A methionine on a helix lies at the heart of this site, flanked by leucines, with an aspartate-rich loop nearby. The target is a carrier domain-containing protein from a Planctomycetota bacterium, possibly one domain of a longer chain, and the binder is a nanobody. All structures are computed, and each effect comes from comparing predicted interfaces rather than from measurement.

Target sequence: MSQAIPDVVYAALAAQLGIPAADLVRRQDDGLDRLGLDSHGLMRVLLDVERALGLPSLDLDDAALESPATLVAGVAAVARGP

Starting nanobody: QVQLVESGGGLVQAGGSLRLSCAASGSDISRRPMGWYRQAPGKQRELVAAILSRSTIRYADSVKGRFTLSRDNAKNTVYLQMNSLKPEDTAVYYCNVATRGDYWGQGTQVTVSS

This is the structural model for those sequences.
């Protein structure tokens, strides 16, 4: 794993939203829907993060999918393993 | 390469039910996000229901409580159970799996008459 988890998540979000990663960090508590990420875009983000981190799966609960901050935390929890 | 085949569409009266199927081949979709979309004539394609993870399914507000998305991993198939159908549900329904290239099926027509 060559990149820090927040960097990977924010890069994936930025790519889907067309919003610079620095702006997303400042808005990390905003809802993903409020930031303009629909479920299709979220599916793409999850795929990109899974691939970038070399994870076998990325099975997050609904609470993890609420904001950039919760997404970072959820991905970090999965990456630590069981 | 993933191949998706939608089925289960048809003509139904308002208040009726249909069950759509999306059978996948060429890849195991059990771990992949996927969604059902619909497109009515003259409108943009809209998301109806999505499996984002094993534990997370989201629905468009217009279909919550009426549509149920499920997955049968043994058959590599997802289903959309559509109950209490309304004329505004009339559309071509597509399934999509989030893989490389944003892969789509050919669609299945649902027509709800009043």
């Amino acid at each position: 794993m060559s990149q820090a988890i927040p960097d990977v998540v924010y890069a994936a979000l930025a790519a889907q939203l067309g919003i610079p990663a620095a702006d997303l960090v400042r808005r990390q508590d905003d809802g993903l829907d409020r930031l303009g990420l629909d479920s299709h875009g979220l599916m793409r983000v999850l795929l990109d993060v899974e691939r970038a981190l070399g994870l076998p799966s990325l099975d997050l609960d609904d609470a993890a999918l609420e904001s950039p901050a919760t997404l970072v935390a959820g991905v970090a929890a999965v990456a630590r393993g069981p | 390469q993933v191949q998706l085949v939608e089925s289960g569409g048809g003509l139904v009266q308002a208040g009726g039910s249909l069950r759509l199927s999306c059978a996948a081949s060429g890849s195991d979709i059990s771990r992949r996000p996927m969604g059902w979309y619909r497109q009515a004539p003259g409108k943009q394609r809209e998301l109806v229901a999505a499996i984002l993870s094993r534990s997370t399914i989201r629905y468009a507000d217009s279909v919550k409580g009426r549509f149920t998305l499920s997955r049968d991993n043994a058959k590599n198939t997802v289903y959309l159970q559509m109950n209490s159908l309304k004329p505004e549900d009339t559309a071509v329904y597509y399934c999509n799996v989030a893989t490389r290239g944003d892969y789509w099926g050919q669609g299945t027509q649902v027509t709800v008459s009043s």

Numbering is sequential along each chain and follows no antibody scheme. At the start, binder P33, L52 and A98 rest on target M43, while framework Y37 hydrogen-bonds to target H40. CDR2 runs along the target's acidic stretch, with binder R54 and R58 forming salt bridges to D59 and D62, respectively. Each round mutates the parent, the best design so far.

In round 1, R100G is predicted to bind on par with the parent. The CDR3 arginine only grazes target L47 and R51, and glycine makes no steady contact. The pose shifts, bringing binder P33 onto target L46 but taking binder S53 off target D59. The arginine appears dispensable.

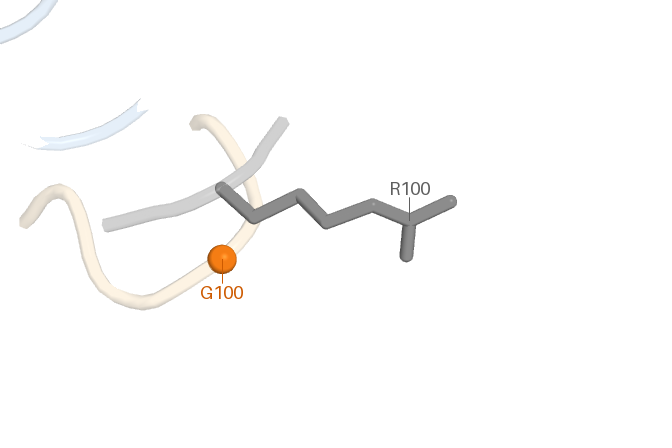
R100G, with the old binder laid onto the new pose and no target residue near enough to draw; close-ups show old side chains gray, new ones orange and target residues blue. Dashes in these pictures mark polar contacts in a single prediction; only those that persist from model to model count as bonds in the text.

What P33Q+I51V+S55G+R58G produces in round 2 is weaker predicted binding. No reliable pose emerges. In the parent, binder P33 packs on target M43 and binder R58 pairs with target D62, whereas I51 and S55 are peripheral. Losing the salt bridge may matter, but the mutations cannot be separated.

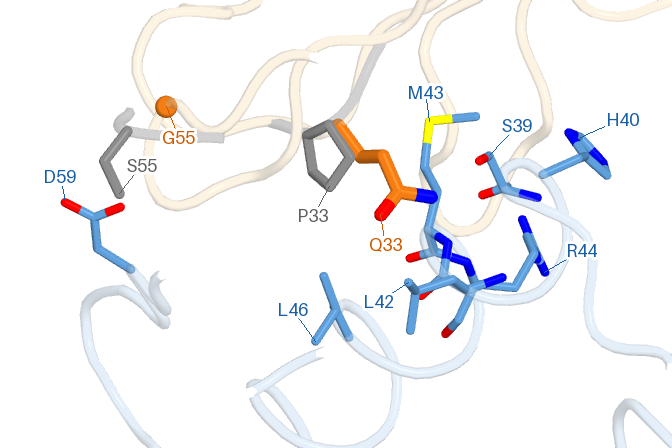
P33Q and S55G, laid onto the parent's pose, near target H40, M43, L46 and D59.

Swap in G35F+R54K in round 3 and the nanobody is expected to be a weaker binder. The model cannot place it with confidence. A phenyl ring may not fit where CDR1 G35 skims target M43, or lysine may reproduce the hold of binder R54 on target D59 poorly.

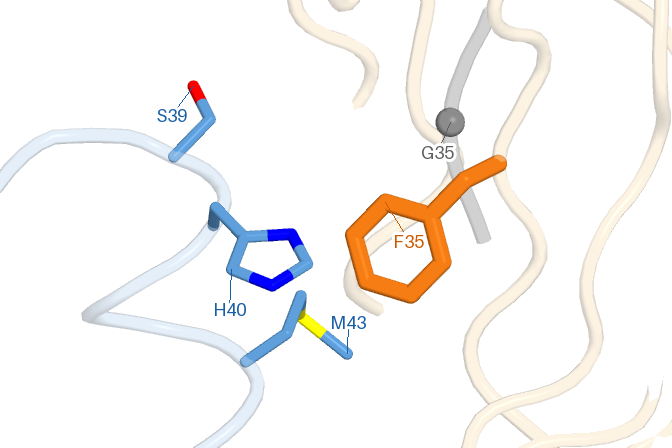
G35F beside target S39, H40 and M43.

Predicted binding, given P33L+S55R in round 4, stays level. Binder L33 extends the contact on target M43 to L46 and L47. Binder R55, replacing a marginal serine, forms a salt bridge with target D59, while binder S53 loses its hydrogen bond to that aspartate. The added contacts look complementary yet bring no net gain.

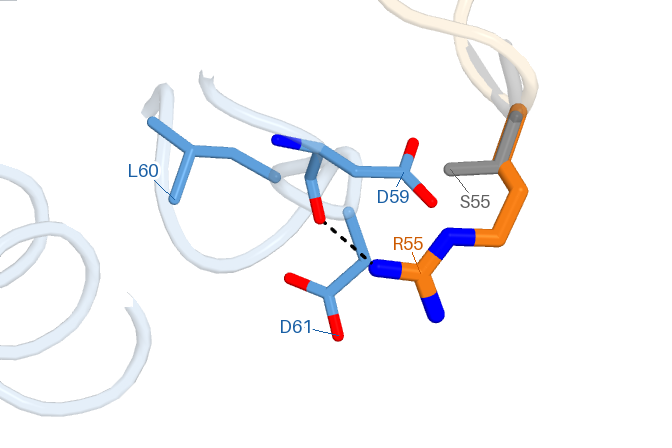
S55R beside target D59, L60 and D61.

In round 5, P33S+T99A leaves predicted binding similar to the parent's. Binder S33 only brushes target M43, and the backbone hydrogen bond from CDR3 position 99 to target R44 disappears. In a shifted pose, binder A50 reaches target M43 and binder S53 bonds to target D62 instead of D59, perhaps compensating.

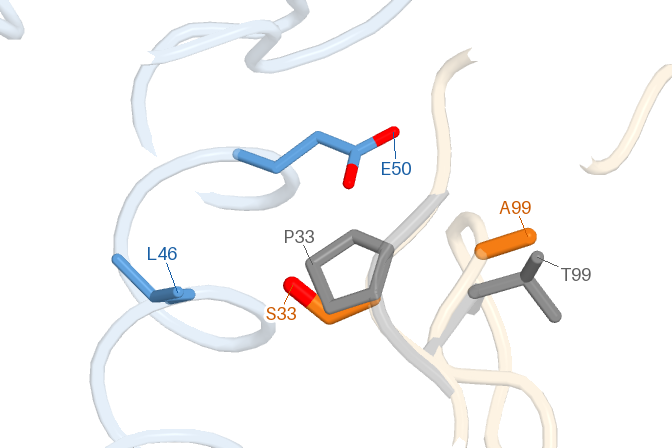
T99A and P33S near target L46 and E50, with the old binder laid onto the new pose.

S55R+T56F, in round 6, produces unaltered predicted binding. Binder F56 keeps the threonine's packing on target D62 and L65, and both new residues bond to D62 through their backbones. Binder L52 moves from target L65 to L42. Position 56 thus seems able to do without a hydroxyl.

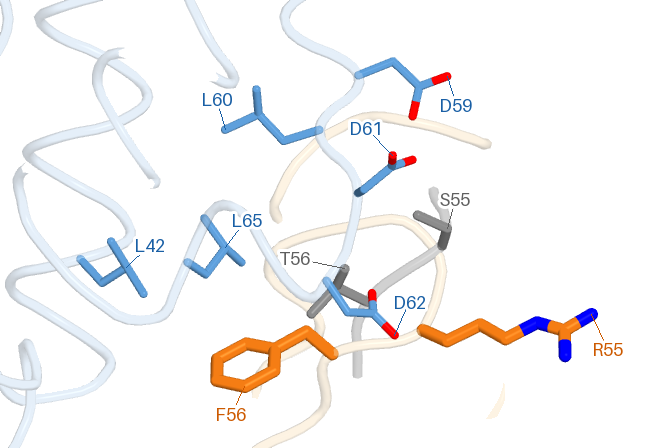
T56F and S55R near target L42, D59 to D62 and L65.

With S53R swapped in for round 7, the design is modelled as a weaker binder. It has no dependable pose. The CDR2 serine sits against target D59, hydrogen-bonding to it and to the L60 backbone. Arginine is probably too large here, however well its charge suits the acidic loop.

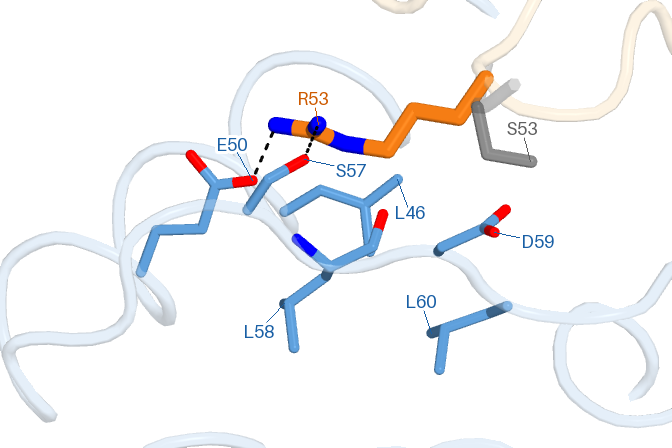
S53R among target L46, E50 and S57 to L60.

Given G101A in round 8, computed binding holds steady. Either residue at this CDR3 position merely skims target R44. Binder S53 gains packing on target L60, while the salt bridge from binder R32 to target E50 and the bond from binder T99 to target R44 lapse without evident cost.

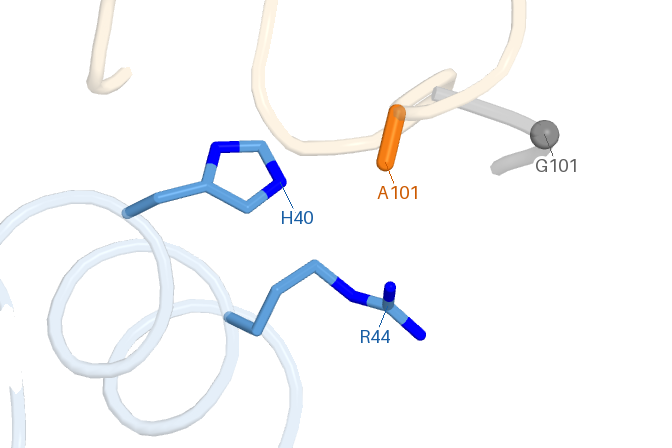
G101A near target H40 and R44, with the old binder laid onto the new pose.

In round 9, L52I+S55R+R58S+T99L is predicted to bind more loosely than the parent. No trustworthy pose is found. The mutations alter binder residues that contact target M43, L65, D62 and R44. S55R has been tolerated before, and this round shares the removal of binder R58 with round 2, which makes that salt bridge a suspect, though an unproven one.

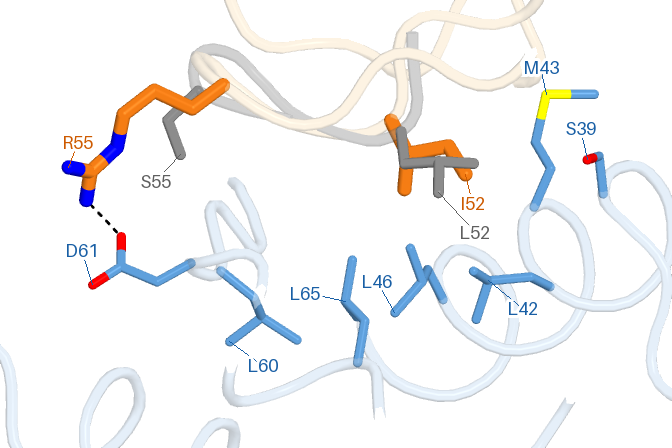
L52I and S55R near target L42, M43, L60, D61 and L65.

A98W, in round 10, yields no change in predicted binding. The CDR3 alanine packs on target M43, and tryptophan also covers target R44 and L47, but the backbone bond from binder T99 to R44 is lost. There seems to be room for bulk here, with little reward. The starting design remains the parent.

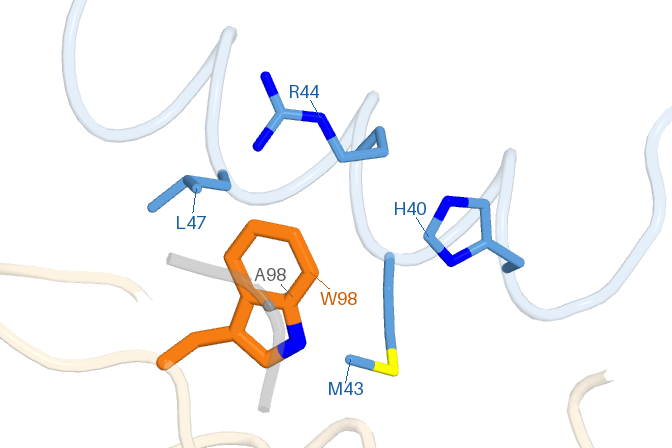
A98W against target H40, M43, R44 and L47.

Swap in I51V for round 11 and the result is a stronger predicted binder. The CDR2 isoleucine hardly reaches target M43, and valine has no steady contact, so the effect is presumably indirect. The pose shifts: binder R31, R32 and P33 gain packing on target D59, S57 and L46, respectively, while binder S53 leaves D59. A similar rearrangement brings no gain in round 1, so contacts do not fully explain this result. I51V is carried forward.

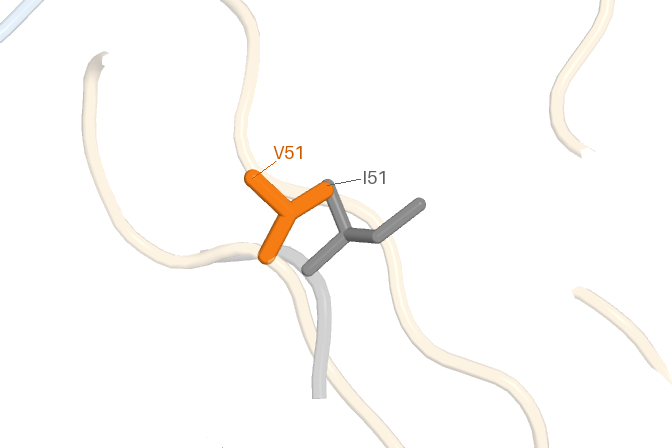
I51V, with no target residue close enough to draw.

Predicted binding, given L52I+S53T+T56V+A98V in round 12, rises. Binder I52 adds target S39 to the leucine's contacts with L42 and M43. Binder T53 packs on target L60 and bonds to its backbone, and binder V56 trades hydrogen bonds to target D62 for packing across D61, D62 and L65. Binder V98 spreads from target L47 to M43 and R44.

The pose shifts again, shedding the CDR1 contacts just gained, while binder S55 bonds to target D59 and binder R58 pairs with target D62. Compact, β-branched side chains plausibly fit this surface well, although no single mutation can be credited. All are retained.

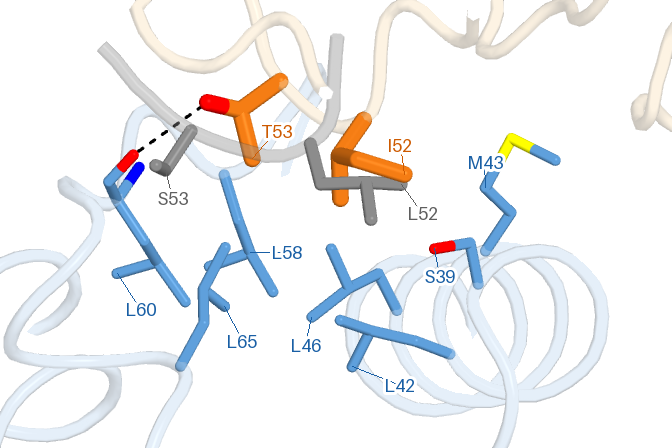
L52I and S53T near target S39, L42, M43, L46, L60 and L65.

In round 13, P33S+G101F is predicted to bind more tightly than the parent. Binder S33 packs on target M43 as proline does, and position 101 has no steady contact before or after. The gains lie elsewhere: binder Y37 bonds to target H40, binder A50 meets target M43, and binder T99 bonds to target R44, although binder R32 loses its bridge to target E50. Better seating on the helix may be responsible. This variant becomes the parent.

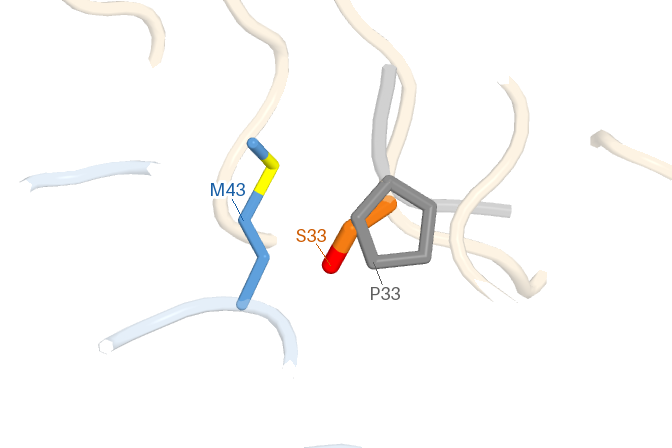
P33S beside target M43.

What R54H+V56R produces in round 14 is much weaker predicted binding. Binder H54 still lies on target D59. Binder R56 bonds to the target L60 backbone but gives up the valine's packing on D62 and L65, and binder T53 and S55 lose contacts with target L60 and D59. A long, charged side chain may unseat CDR2, though the loss of arginine at 54 could also contribute.

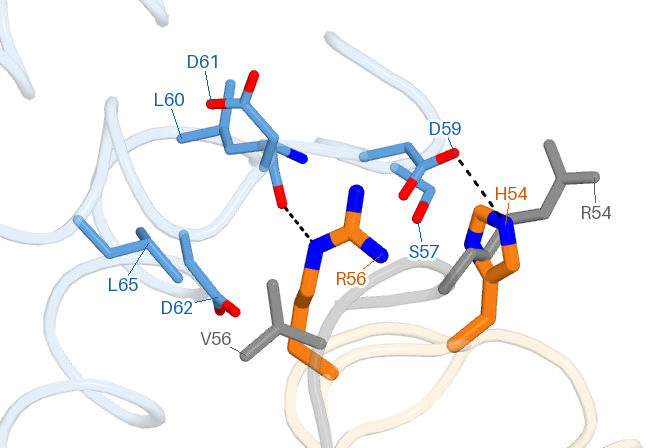
V56R and R54H along target S57, D59 to D62 and L65.

Swap in V51I+V98G for round 15 and the design is expected to bind much like the parent. Position 51 stays at the fringe of target M43. Binder G98 forfeits packing on target M43, R44 and L47, and binder T99 loses its bond to R44. The contacts do not explain why this costs so little.

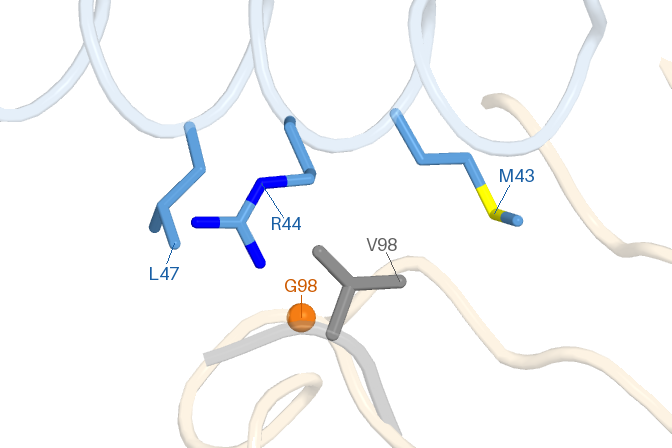
V98G near target M43, R44 and L47.

Modelled binding, given R31I+R100L in round 16, stays level. Position 31 in CDR1 grazes target P56 and S57 either way. Binder L100 removes a positive charge near target R51, and binder T99 gains packing on target L47, but binder T99 and D102 lose their polar links to target R44. These effects may cancel.

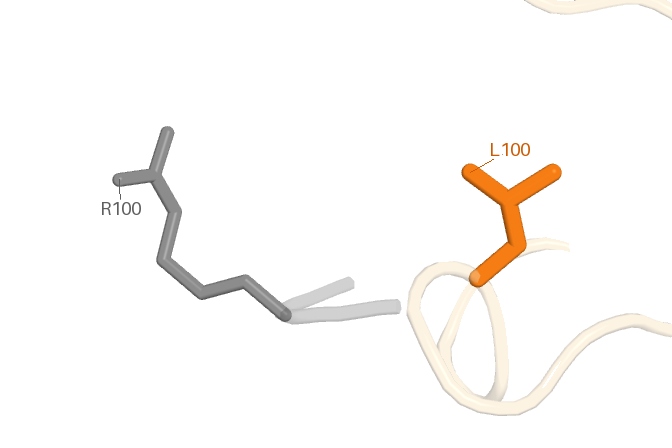
R100L, with the old binder laid onto the new pose and no target residue within drawing range.

In round 17, R31S+N96S is predicted to bind far more loosely than the parent. No credible pose remains. Binder R31 only skims target P56 and S57, and binder N96 only skims target H40, so direct contacts do not account for the drop. Since position 31 tolerates isoleucine, N96 may help shape CDR3, but that is conjecture.

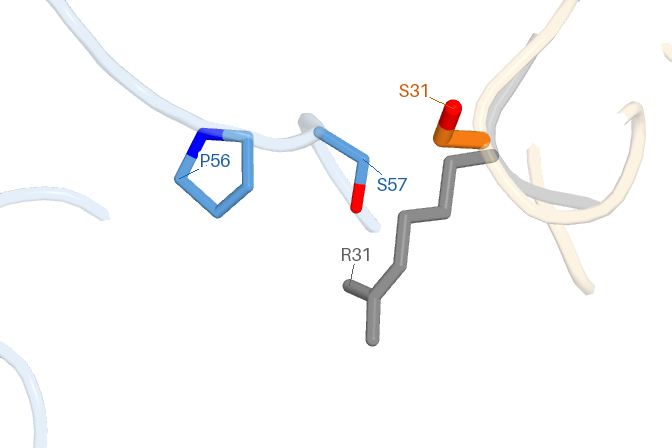
R31S, laid onto the parent's pose, near target P56 and S57.

V51Q+S55T, in round 18, produces tighter predicted binding. Binder Q51, like valine, hardly reaches target M43. Binder T55 loses the serine's hydrogen bonds to target D59 and only brushes D59 to D61. The contacts offer no explanation, and an effect on CDR2 conformation is one possibility. Both mutations are kept.

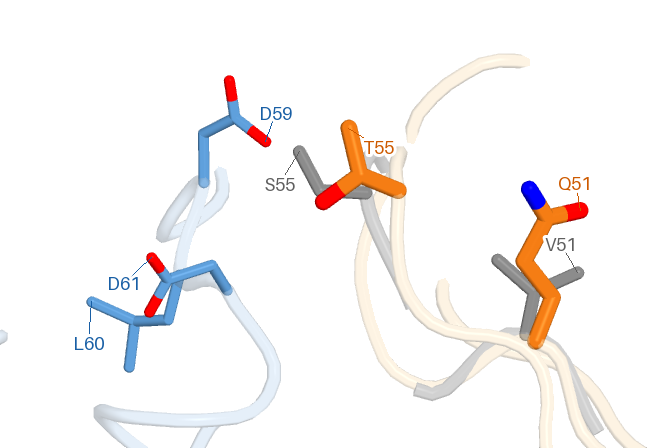
S55T and V51Q near target D59, L60 and D61.

This variant is the best overall, with a confidently modelled interface and far better predicted binding than the start. It carries P33S+I51Q+L52I+S53T+S55T+T56V+A98V+G101F.

Final nanobody: QVQLVESGGGLVQAGGSLRLSCAASGSDISRRSMGWYRQAPGKQRELVAAQITRTVIRYADSVKGRFTLSRDNAKNTVYLQMNSLKPEDTAVYYCNVVTRFDYWGQGTQVTVSS

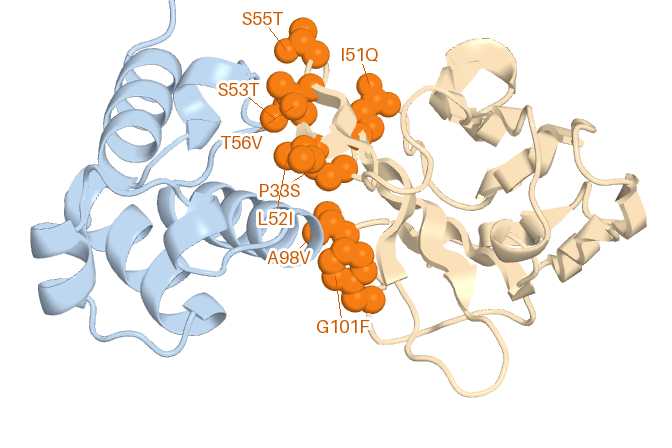
The final complex, with the target pale blue, the binder pale orange and side chains that differ from the start as orange spheres.

The predictions favor a binder that surrounds target M43 and the neighboring L42 and L47 with compact, mostly nonpolar side chains, here S33, A50, I52, V98 and T99. Position 52 is aliphatic in every well-placed design, whereas 33 and 98 accept a range of sizes. Target H40 takes a hydrogen bond from binder Y37 and packing from binder Y37, L47 and, in the final model, F101.

Along the acidic stretch, the models favor a small hydroxyl residue at binder position 53 against target L60, an uncharged residue at 56 over target D62 and L65, and arginines kept at 54 and 58, facing target D59 and D62. They disfavor arginine at 53 and, on the evidence of combined mutations only, arginine at 56, bulk at 35 and replacement of binder R54, R58 or N96. Extra bulk or positive charge alone does not improve predicted binding, while peripheral positions such as 51 can matter more than their contacts suggest.